The target is a cystatin domain-containing protein from Tetranychidae, possibly one domain of it: MPMLCGGWGQTKDADDLTHRIVAQVKPELERKLNREFEQLSAVSYKSQIVNGTNYLIKAKASDDEHVHIRVHLPIRSEEASLVNHKDKVPPSDELEVF

The starting antibody Fv, numbered sequentially along each chain: VH: EVKLLESGGGLVKPGGSLKLSCTASGITLEGFTISWVRQIPEKRLEWVASINKSGKTNYPDSVAGRFTISRDNVRNILYLQMSSLRSEDTALYYCARRRSLNYWGQGTLVTVSS VL: DIVMTQAAFSNPVTLGTSASISCRSTKSVRTSDGVNQLYWYLQKPGQSPQLLIYQLYGRASGVPNRFSSSGSGTDFTLRISRVEAEDVGVYYCAQNLQGRPTFGGGTKLEIK

The two are predicted to dock like this:
Amino acid sequence: MPMLCGGWGQTKDADDLTHRIVAQVKPELERKLNREFEQLSAVSYKSQIVNGTNYLIKAKASDDEHVHIRVHLPIRSEEASLVNHKDKVPPSDELEVF
Amino acid sequence: EVKLLESGGGLVKPGGSLKLSCTASGITLEGFTISWVRQIPEKRLEWVASINKSGKTNYPDSVAGRFTISRDNVRNILYLQMSSLRSEDTALYYCARRRSLNYWGQGTLVTVSS
Amino acid sequence: DIVMTQAAFSNPVTLGTSASISCRSTKSVRTSDGVNQLYWYLQKPGQSPQLLIYQLYGRASGVPNRFSSSGSGTDFTLRISRVEAEDVGVYYCAQNLQGRPTFGGGTKLEIK
């Protein structure tokens, strides 16, 4: 079972890197959704090793709403880019690849 | 075109009152935290009032009990009612939506002098 | 409230070189869920303040990637690579933990 291709890791609690990634992509996310988030904080994530790393991040927007964010962090880069998103996600929904 | 335009500043004696307005066009104030921030000329910035999307207000101790922020979401106007004004309230007053969509007005000058 | 401290002047810089501006807080600006509520603003001469950096790492709309911010705990740095003439102004750090923002005194960027 190759862990480097097509394999998403298990869900982990948010860490300093995922907090940074959420802050980095938040402006583009807000523009795409035409919203400002009072709060948007990483809760958990999955990662996938590719040429760089893909992240799927669960972020809390309110007690009633999470946002799931797909991002890519290129190899040897500190700048993540927003790939895809789902807003208005119930807090109970699990991270699923999209 | 996005505009935040403050008005209502002027010269007032200590103990007096003023009501500032901030008119927004091209952006919506409803659903966001909006703030008043003041600046003593060529000096530091000081937050003086906020109102969040649920209408909850917050103030620093320096103005609590003297200033009241309010918002008219229908007319898209933010207000700051100032009373019991002191000379240290002399400043340029800005309204701002400060998150990732950074919008500040140009300010309205309040001068409190005997 | 949390006090934010900055030096009033940076070391003067040559156009095209890098500048660093420091900021210190009296307490951590990090929320219990891990978000750093640290902000950087630029006030150009005769203009209103404009947001450069939010939440320590995010660049506001239209801010070029030559602006970056870093920090840990209570010590924060704004770095400007390849300084341009348009970068002249006063840089303020601010915290907004618990909805009670406080601002540093501002650091004036000077060009040699």
């Amino acid at each position: 079972m190759p862990m480097l291709c097509g394999g998403w890791g298990q869900t982990k609690d948010a860490d300093d890197l995922t907090h940074r990634i959420v802050a980095q992509v938040k402006p583009e996310l807000e523009r795409k959704l035409n919203r400002e988030f009072e709060q948007l904080s990483a809760v958990s994530y999955k990662s996938q090793i590719v040429n760089g790393t893909n992240y799927l991040i669960k972020a809390k927007a309110s007690d009633d709403e999470h946002v799931h964010i797909r991002v890519h962090l290129p190899i040897r880069s500190e700048e993540a880019s927003l790939v895809n998103h789902k807003d208005k996600v119930p807090p109970s929904d699990e991270l699923e690849v999209f | 075109e996005v505009k935040l335009l403050e008005s209502g500043g002027g010269l007032v004696k200590p103990g007096g009152s003023l009501k500032l307005s901030c008119t927004a066009s091209g952006i919506t104030l409803e659903g966001f935290t909006i703030s008043w921030v003041r600046q003593i000329p060529e000096k530091r910035l000081e937050w003086v009032a906020s109102i969040n999307k649920s209408g909850k207000t917050n103030y620093p101790d320096s103005v609590a009990g003297r200033f009241t922020i309010s918002r008219d979401n229908v007319r898209n106007i933010l207000y700051l009612q100032m009373s019991s004004l002191r000379s240290e309230d002399t400043a340029l007053y800005y309204c701002a939506r400060r998150r990732s969509l950074n919008y500040w007005g140009q300010g309205t000058l309040v001068t409190v002098s005997s | 409230d949390i006090v934010m401290t900055q030096a009033a002047f940076s070391n003067p810089v040559t156009l095209g070189t890098s500048a660093s501006i420091s900021c210190r807080s009296t307490k951590s600006v990090r929320t219990s869920d891990g978000v750093n509520q640290l902000y950087w603003y630029l006030q150009k001469p005769g203009q209103s303040p404009q947001l450069l950096i939010y939440q320590l790492y995010g660049r506001a709309s239209g801010v070029p990637n030559r602006f970056s911010s870093s920090g840990s705990g209570t010590d924060f740095t704004l770095r400007i690579s390849r300084v341009e003439a348009e970068d002249v102004g006063v840089y303020y750090c601010a915290q907004n933990l618990q909805g009670r923002p406080t601002f540093g005194g501002g650091t004036k960027l000077e060009i040699k």

All structures and binding outcomes here were predicted by a model, and none was measured experimentally.

The first design paired heavy-chain S100→L in CDR-H3 with light-chain G34→S in CDR-L1, and scored far below the starting reference. S100 had hydrogen-bonded to target E30, which a leucine side chain cannot do, while G34 had only grazed target H19. The model could no longer place the antibody reliably, and either mutation could have been responsible.

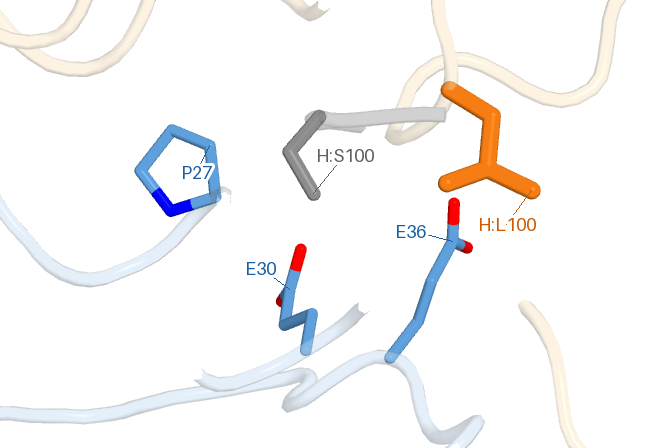
Heavy-chain S100→L laid onto the reference pose near target P27, E30 and E36, with the old side chain gray, the new one orange and target residues blue. In every panel, a dashed line is a polar contact in that particular model; the text follows the consensus of the predictions, so the two can differ.

Light-chain V35→E with Y57→R had a strongly negative predicted effect. V35 in CDR-L1 had rested against target S41, and Y57 in CDR-L2 against target R20. Putting charges at both packing positions left the binding mode uncertain.

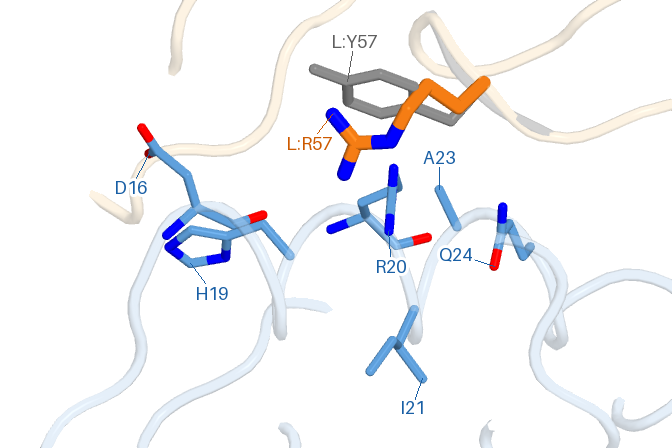
Light-chain Y57→R laid onto the reference pose, with target D16, H19, R20, I21, A23 and Q24.

Heavy-chain R97→Y, in CDR-H3, scored below the reference. The arginine had formed a salt bridge with target E36, in a loop rich in glutamate. Tyrosine cannot supply that charge, which may explain why no dependable pose emerged.

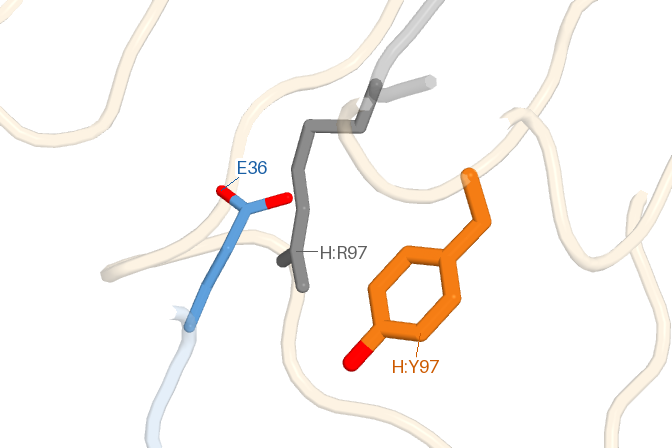
Heavy-chain R97→Y with target E36.

The predicted effect of light-chain R59→D, in CDR-L2, was negative. R59 had paired with target E79, so aspartate would have turned an attraction into a likely repulsion. The model did not settle on a complex.

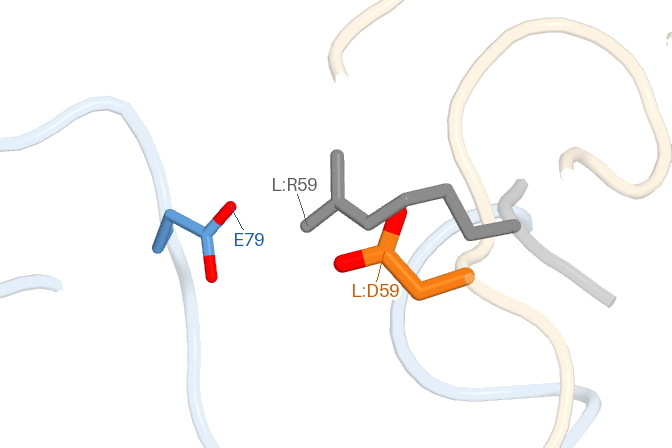
Light-chain R59→D with target E79.

Light-chain Q55→F, in CDR-L2, scored level with the reference and was not kept. Glutamine had brushed target A23 and K26, and the ring added only glancing contact with target E38 and L40. Heavy-chain contacts to target E30 and E38 reshuffled without net benefit.

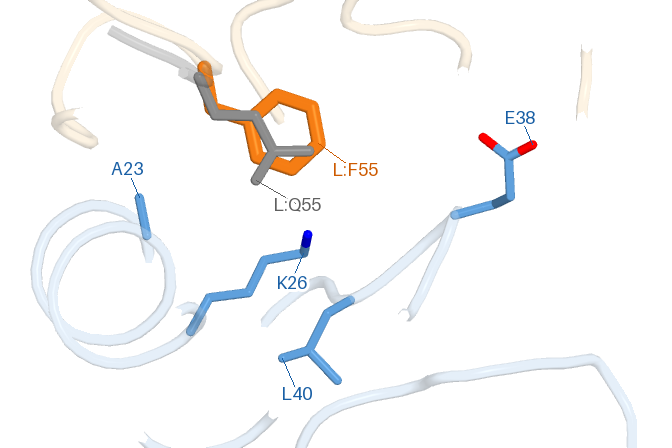
Light-chain Q55→F with target A23, K26, E38 and L40.

Heavy-chain T33→S in CDR-H1 with R99→Q in CDR-H3 scored above the reference and replaced it. S33 kept the threonine's backbone hydrogen bond to target E38 but lost a second bond to it. Q99 traded packing on target E36 and a salt bridge to E38 for a backbone hydrogen bond to E38. Nearby, heavy-chain F32 settled against target E38, and heavy-chain R98 took over target E30 from S100, though it also approached the positive target K26. The smaller side chains may have let the loops reseat, but neither could be credited alone.

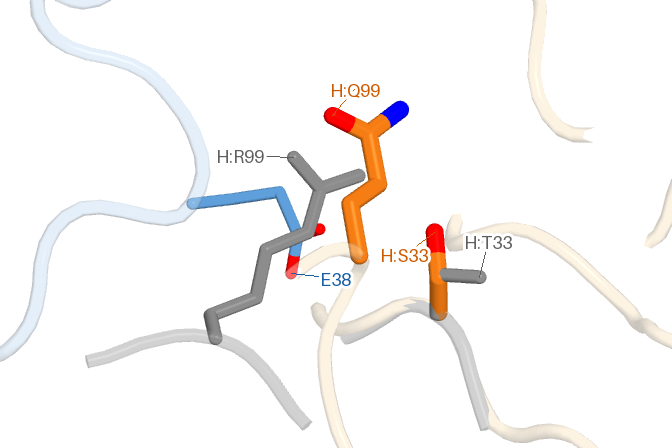
Heavy-chain T33→S and R99→Q with target E38, the old binder laid onto the new pose.

Combining heavy-chain R97→S with light-chain G34→I had a large negative predicted effect. Serine gave up the salt bridge to target E36, and isoleucine put bulk where glycine had just skimmed target H19. The pose became unreliable, as it had whenever either position was changed, although only R97 had been tested alone.

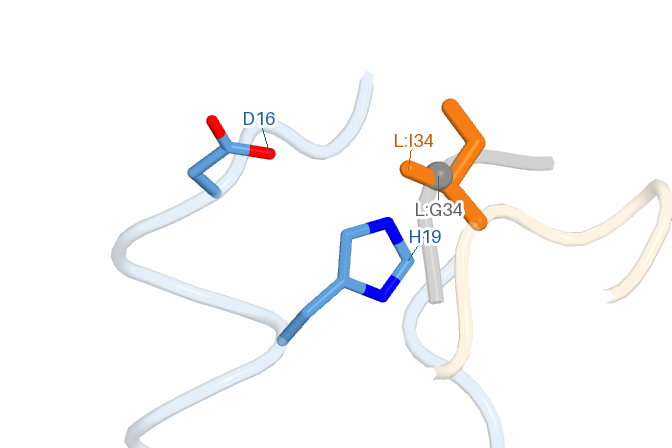
Light-chain G34→I with target D16 and H19.

Light-chain Y57→R, this time by itself, scored far below the reference. The aromatic ring had lain against R20 on the target's helix, and a second arginine there would probably be repelled. This mutation alone was enough to leave the model unsure of the complex.

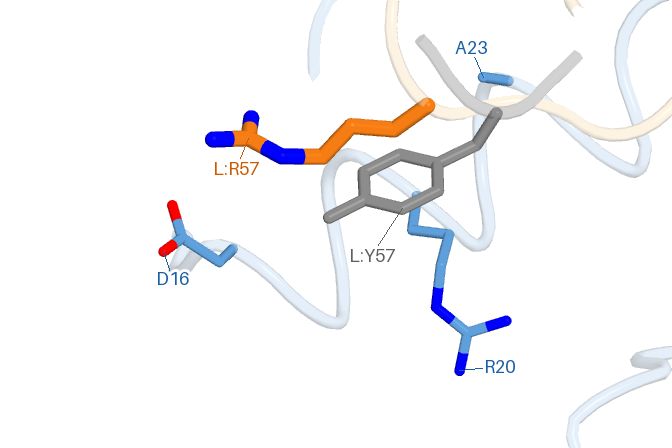
Light-chain Y57→R with target D16, R20 and A23.

Heavy-chain Q99→S had a neutral predicted effect and was dropped. Both residues bonded to target E38 through the backbone, so the side chain apparently mattered little.

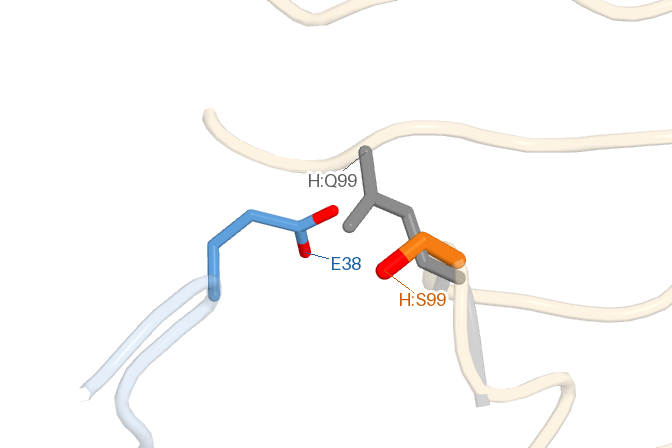
Heavy-chain Q99→S with target E38.

For heavy-chain R98→N, in CDR-H3, the predicted effect was positive, and this design became the reference. Arginine had made salt bridges to target E30 and E36 and a hydrogen bond to the backbone of target F37, but it sat close to the like charge of target K26. Asparagine simply hydrogen-bonded to E36. Heavy-chain N102 also gained a bond to target E36, light-chain V35 packed against target H19, and light-chain Y57 bonded to target D16. Relief of the repulsion, together with these new contacts, plausibly outweighed two salt bridges.

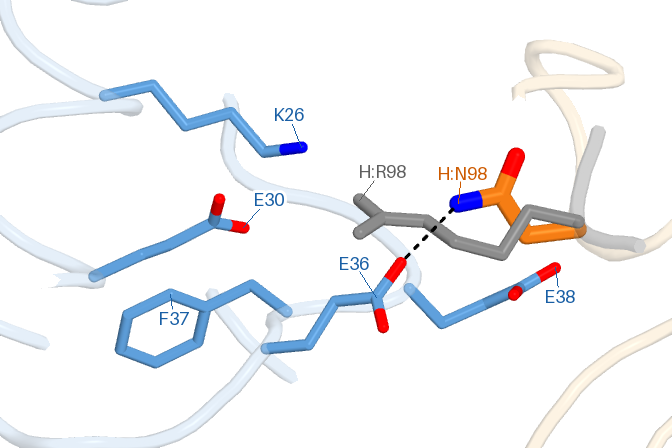
Heavy-chain R98→N with target K26, E30, E36, F37 and E38.

Heavy-chain N52→S, in CDR-H2, scored on a par with the reference and was not retained. Neither residue touched the target consistently, and the loss of a hydrogen bond between light-chain D33 and target S41 carried no evident cost.

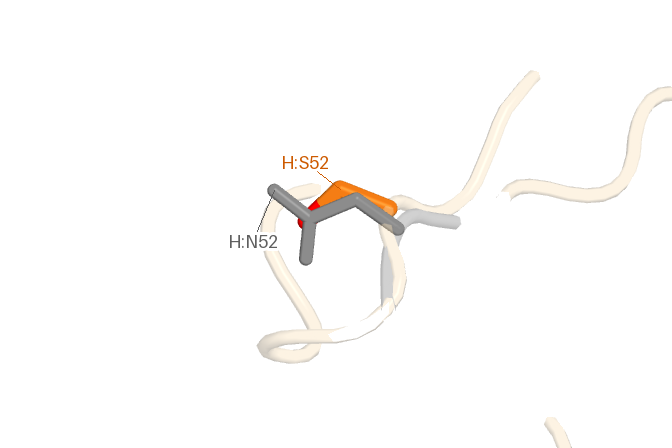
Heavy-chain N52→S, with no target residue close enough to be drawn.

Light-chain Y54→Q, a framework mutation beside CDR-L2, scored above the reference and was carried forward. Tyrosine had hydrogen-bonded to the backbone of target A23 and packed against A23, K26 and P27, whereas glutamine kept only P27. Light-chain D33 and V35 shifted from target H19 onto the strand residue S41, D33 bonded to target Q39, and heavy-chain Q99 lost its backbone bond to target E38. Removing the ring perhaps let CDR-L1 seat better, since the local contacts alone did not explain the gain.

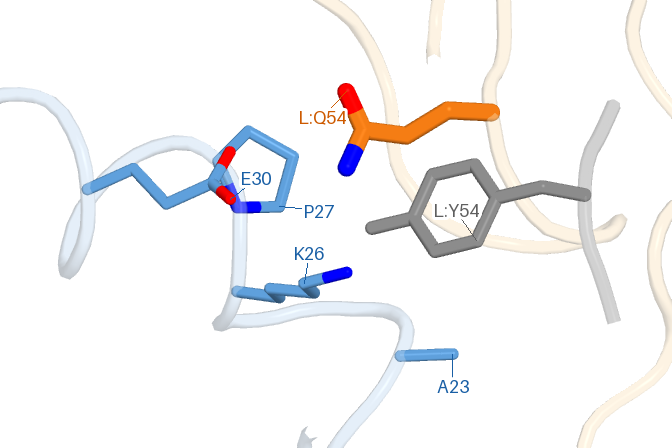
Light-chain Y54→Q with target A23, K26, P27 and E30.

Heavy-chain S33→E together with light-chain G58→V in CDR-L2 fell far below the reference. Glutamate kept the backbone bond to target E36 but lost serine's other hydrogen bonds to E36 and E38, and brought a negative charge to that acidic loop. Valine pressed on target A23 and Q24, which glycine had only skirted, while light-chain V35, Q54 and Y57 each lost a packing contact. Repulsion, crowding or both could have been at work.

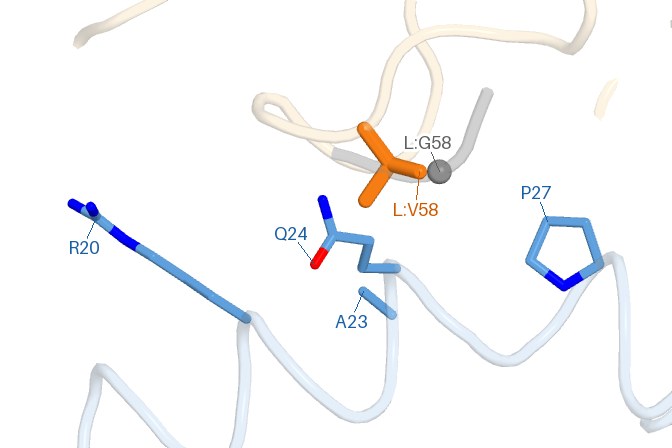
Light-chain G58→V with target R20, A23, Q24 and P27.

Returning to arginine with heavy-chain Q99→R made no appreciable predicted difference, so glutamine stayed. The backbone bond, now to target E36, survived, while packing against target E38 went and no salt bridge appeared. Again the main chain seemed to do the work.

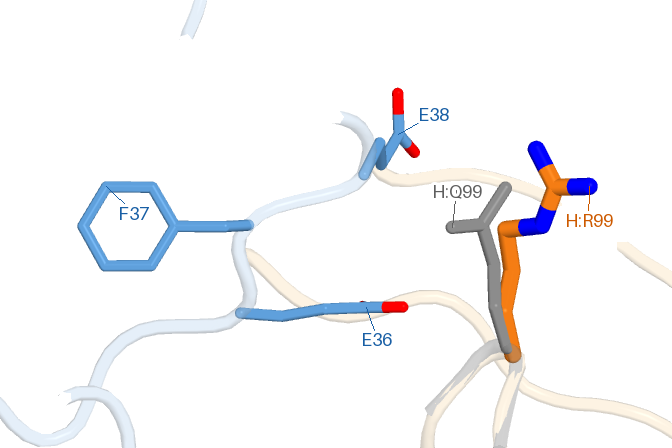
Heavy-chain Q99→R with target E36, F37 and E38.

The predicted effect of light-chain V35→Q with G58→K was strongly negative, and no trustworthy pose remained. Valine had packed against target S41, and glycine had lain lightly along target A23, Q24 and P27. Longer side chains may not have fitted at one or both sites, but the pair could not be separated.

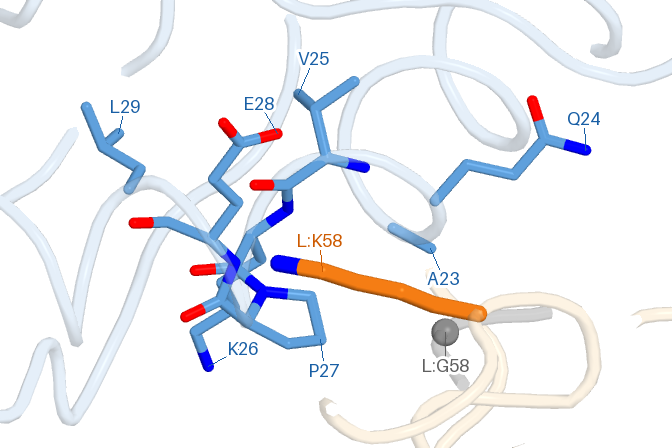
Light-chain G58→K laid onto the reference pose, with target A23 through L29.

Light-chain Q54→D scored even with the reference and was set aside. Aspartate exchanged packing on target P27 for a salt bridge to target K26, but came close to the negative target E30, and the two effects may have cancelled. Light-chain D33 also let go of target Q39 and S41, while light-chain Q37 picked up Q39 and the heavy chain gained contacts with target E38.

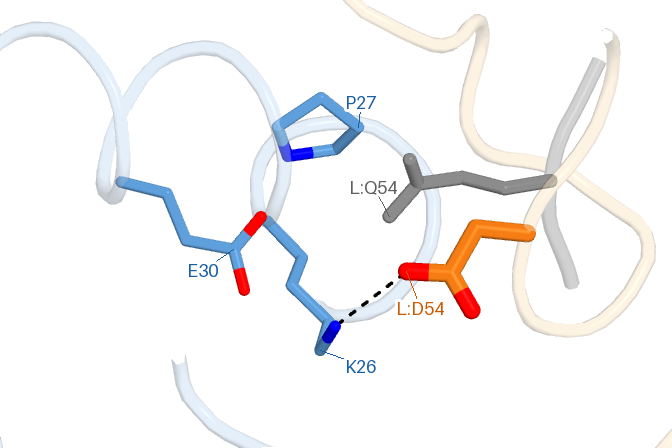
Light-chain Q54→D with target K26, P27 and E30.

Heavy-chain S33→Y plus light-chain R59→F scored below the reference. Tyrosine lost the hydrogen bonds to target E36 and E38, and phenylalanine gave up the salt bridge to target E79 for faint contact with target P27 and R31. New contacts from light-chain Q54 to target K26 and light-chain S61 to target R31 apparently did not compensate.

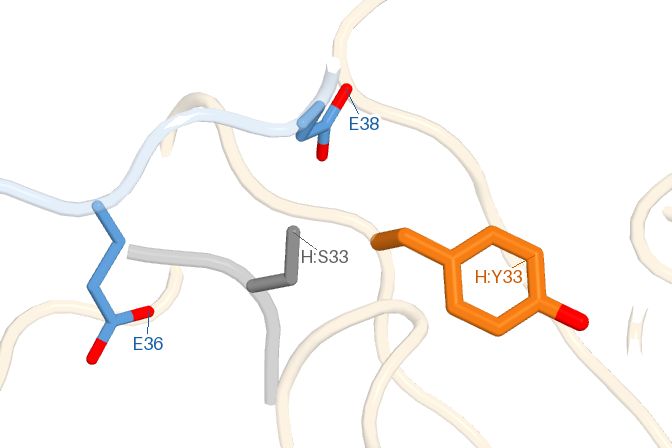
Heavy-chain S33→Y with target E36 and E38.

Light-chain D33→G with Y57→F had a neutral predicted effect, leaving the reference unchanged. Glycine surrendered the hydrogen bonds to target Q39 and S41, while phenylalanine preserved the packing against target R20 and A23. This suggested that the ring at position 57 mattered more than its hydroxyl, and that the bonds from D33 were dispensable.

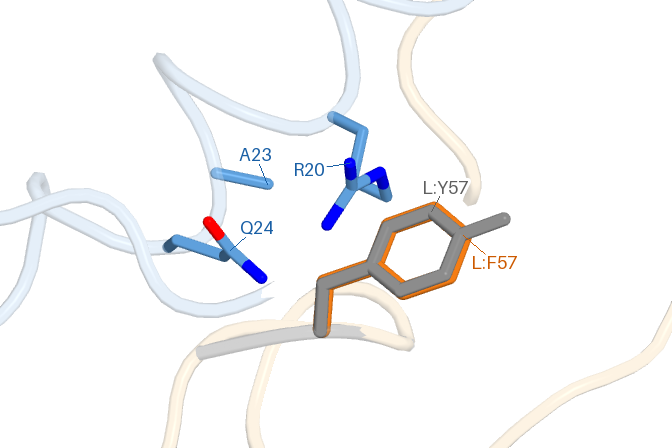
Light-chain Y57→F with target R20, A23 and Q24.

The best design carried heavy-chain T33→S, R98→N and R99→Q with light-chain Y54→Q, and scored far above the start, with a confidently modelled interface: VH: EVKLLESGGGLVKPGGSLKLSCTASGITLEGFSISWVRQIPEKRLEWVASINKSGKTNYPDSVAGRFTISRDNVRNILYLQMSSLRSEDTALYYCARNQSLNYWGQGTLVTVSS VL: DIVMTQAAFSNPVTLGTSASISCRSTKSVRTSDGVNQLYWYLQKPGQSPQLLIQQLYGRASGVPNRFSSSGSGTDFTLRISRVEAEDVGVYYCAQNLQGRPTFGGGTKLEIK

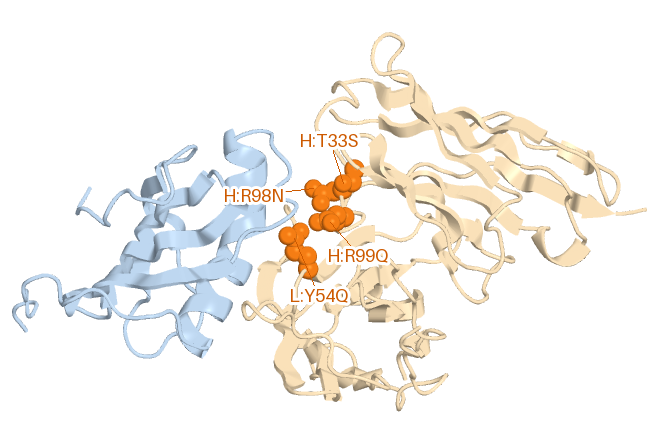
The final complex, with the target pale blue, the binder pale orange and side chains that differ from the start as orange spheres.

Against this target, the predictions favored neutral polar residues and backbone hydrogen bonds along the acidic E36–E38 loop. That meant serine at heavy-chain 33 and asparagine at 98, with F32 packing alongside, while 99 tolerated glutamine, serine or arginine. Heavy-chain R97 was best left alone, although its salt bridge was not among the final contacts. On the light chain, they favored an aromatic ring at 57 against target R20 and A23, arginine at 59 for target E79, and glutamine or aspartate over tyrosine at 54. Light-chain R30 paired with target D16 but was never varied.

The clearest things to avoid were like charges, namely arginine at light-chain 57 or heavy-chain 98 and aspartate at light-chain 59. Designs that enlarged heavy-chain S33 or S100, or light-chain G34, V35 or G58, also scored lower, though only paired mutations tested those sites.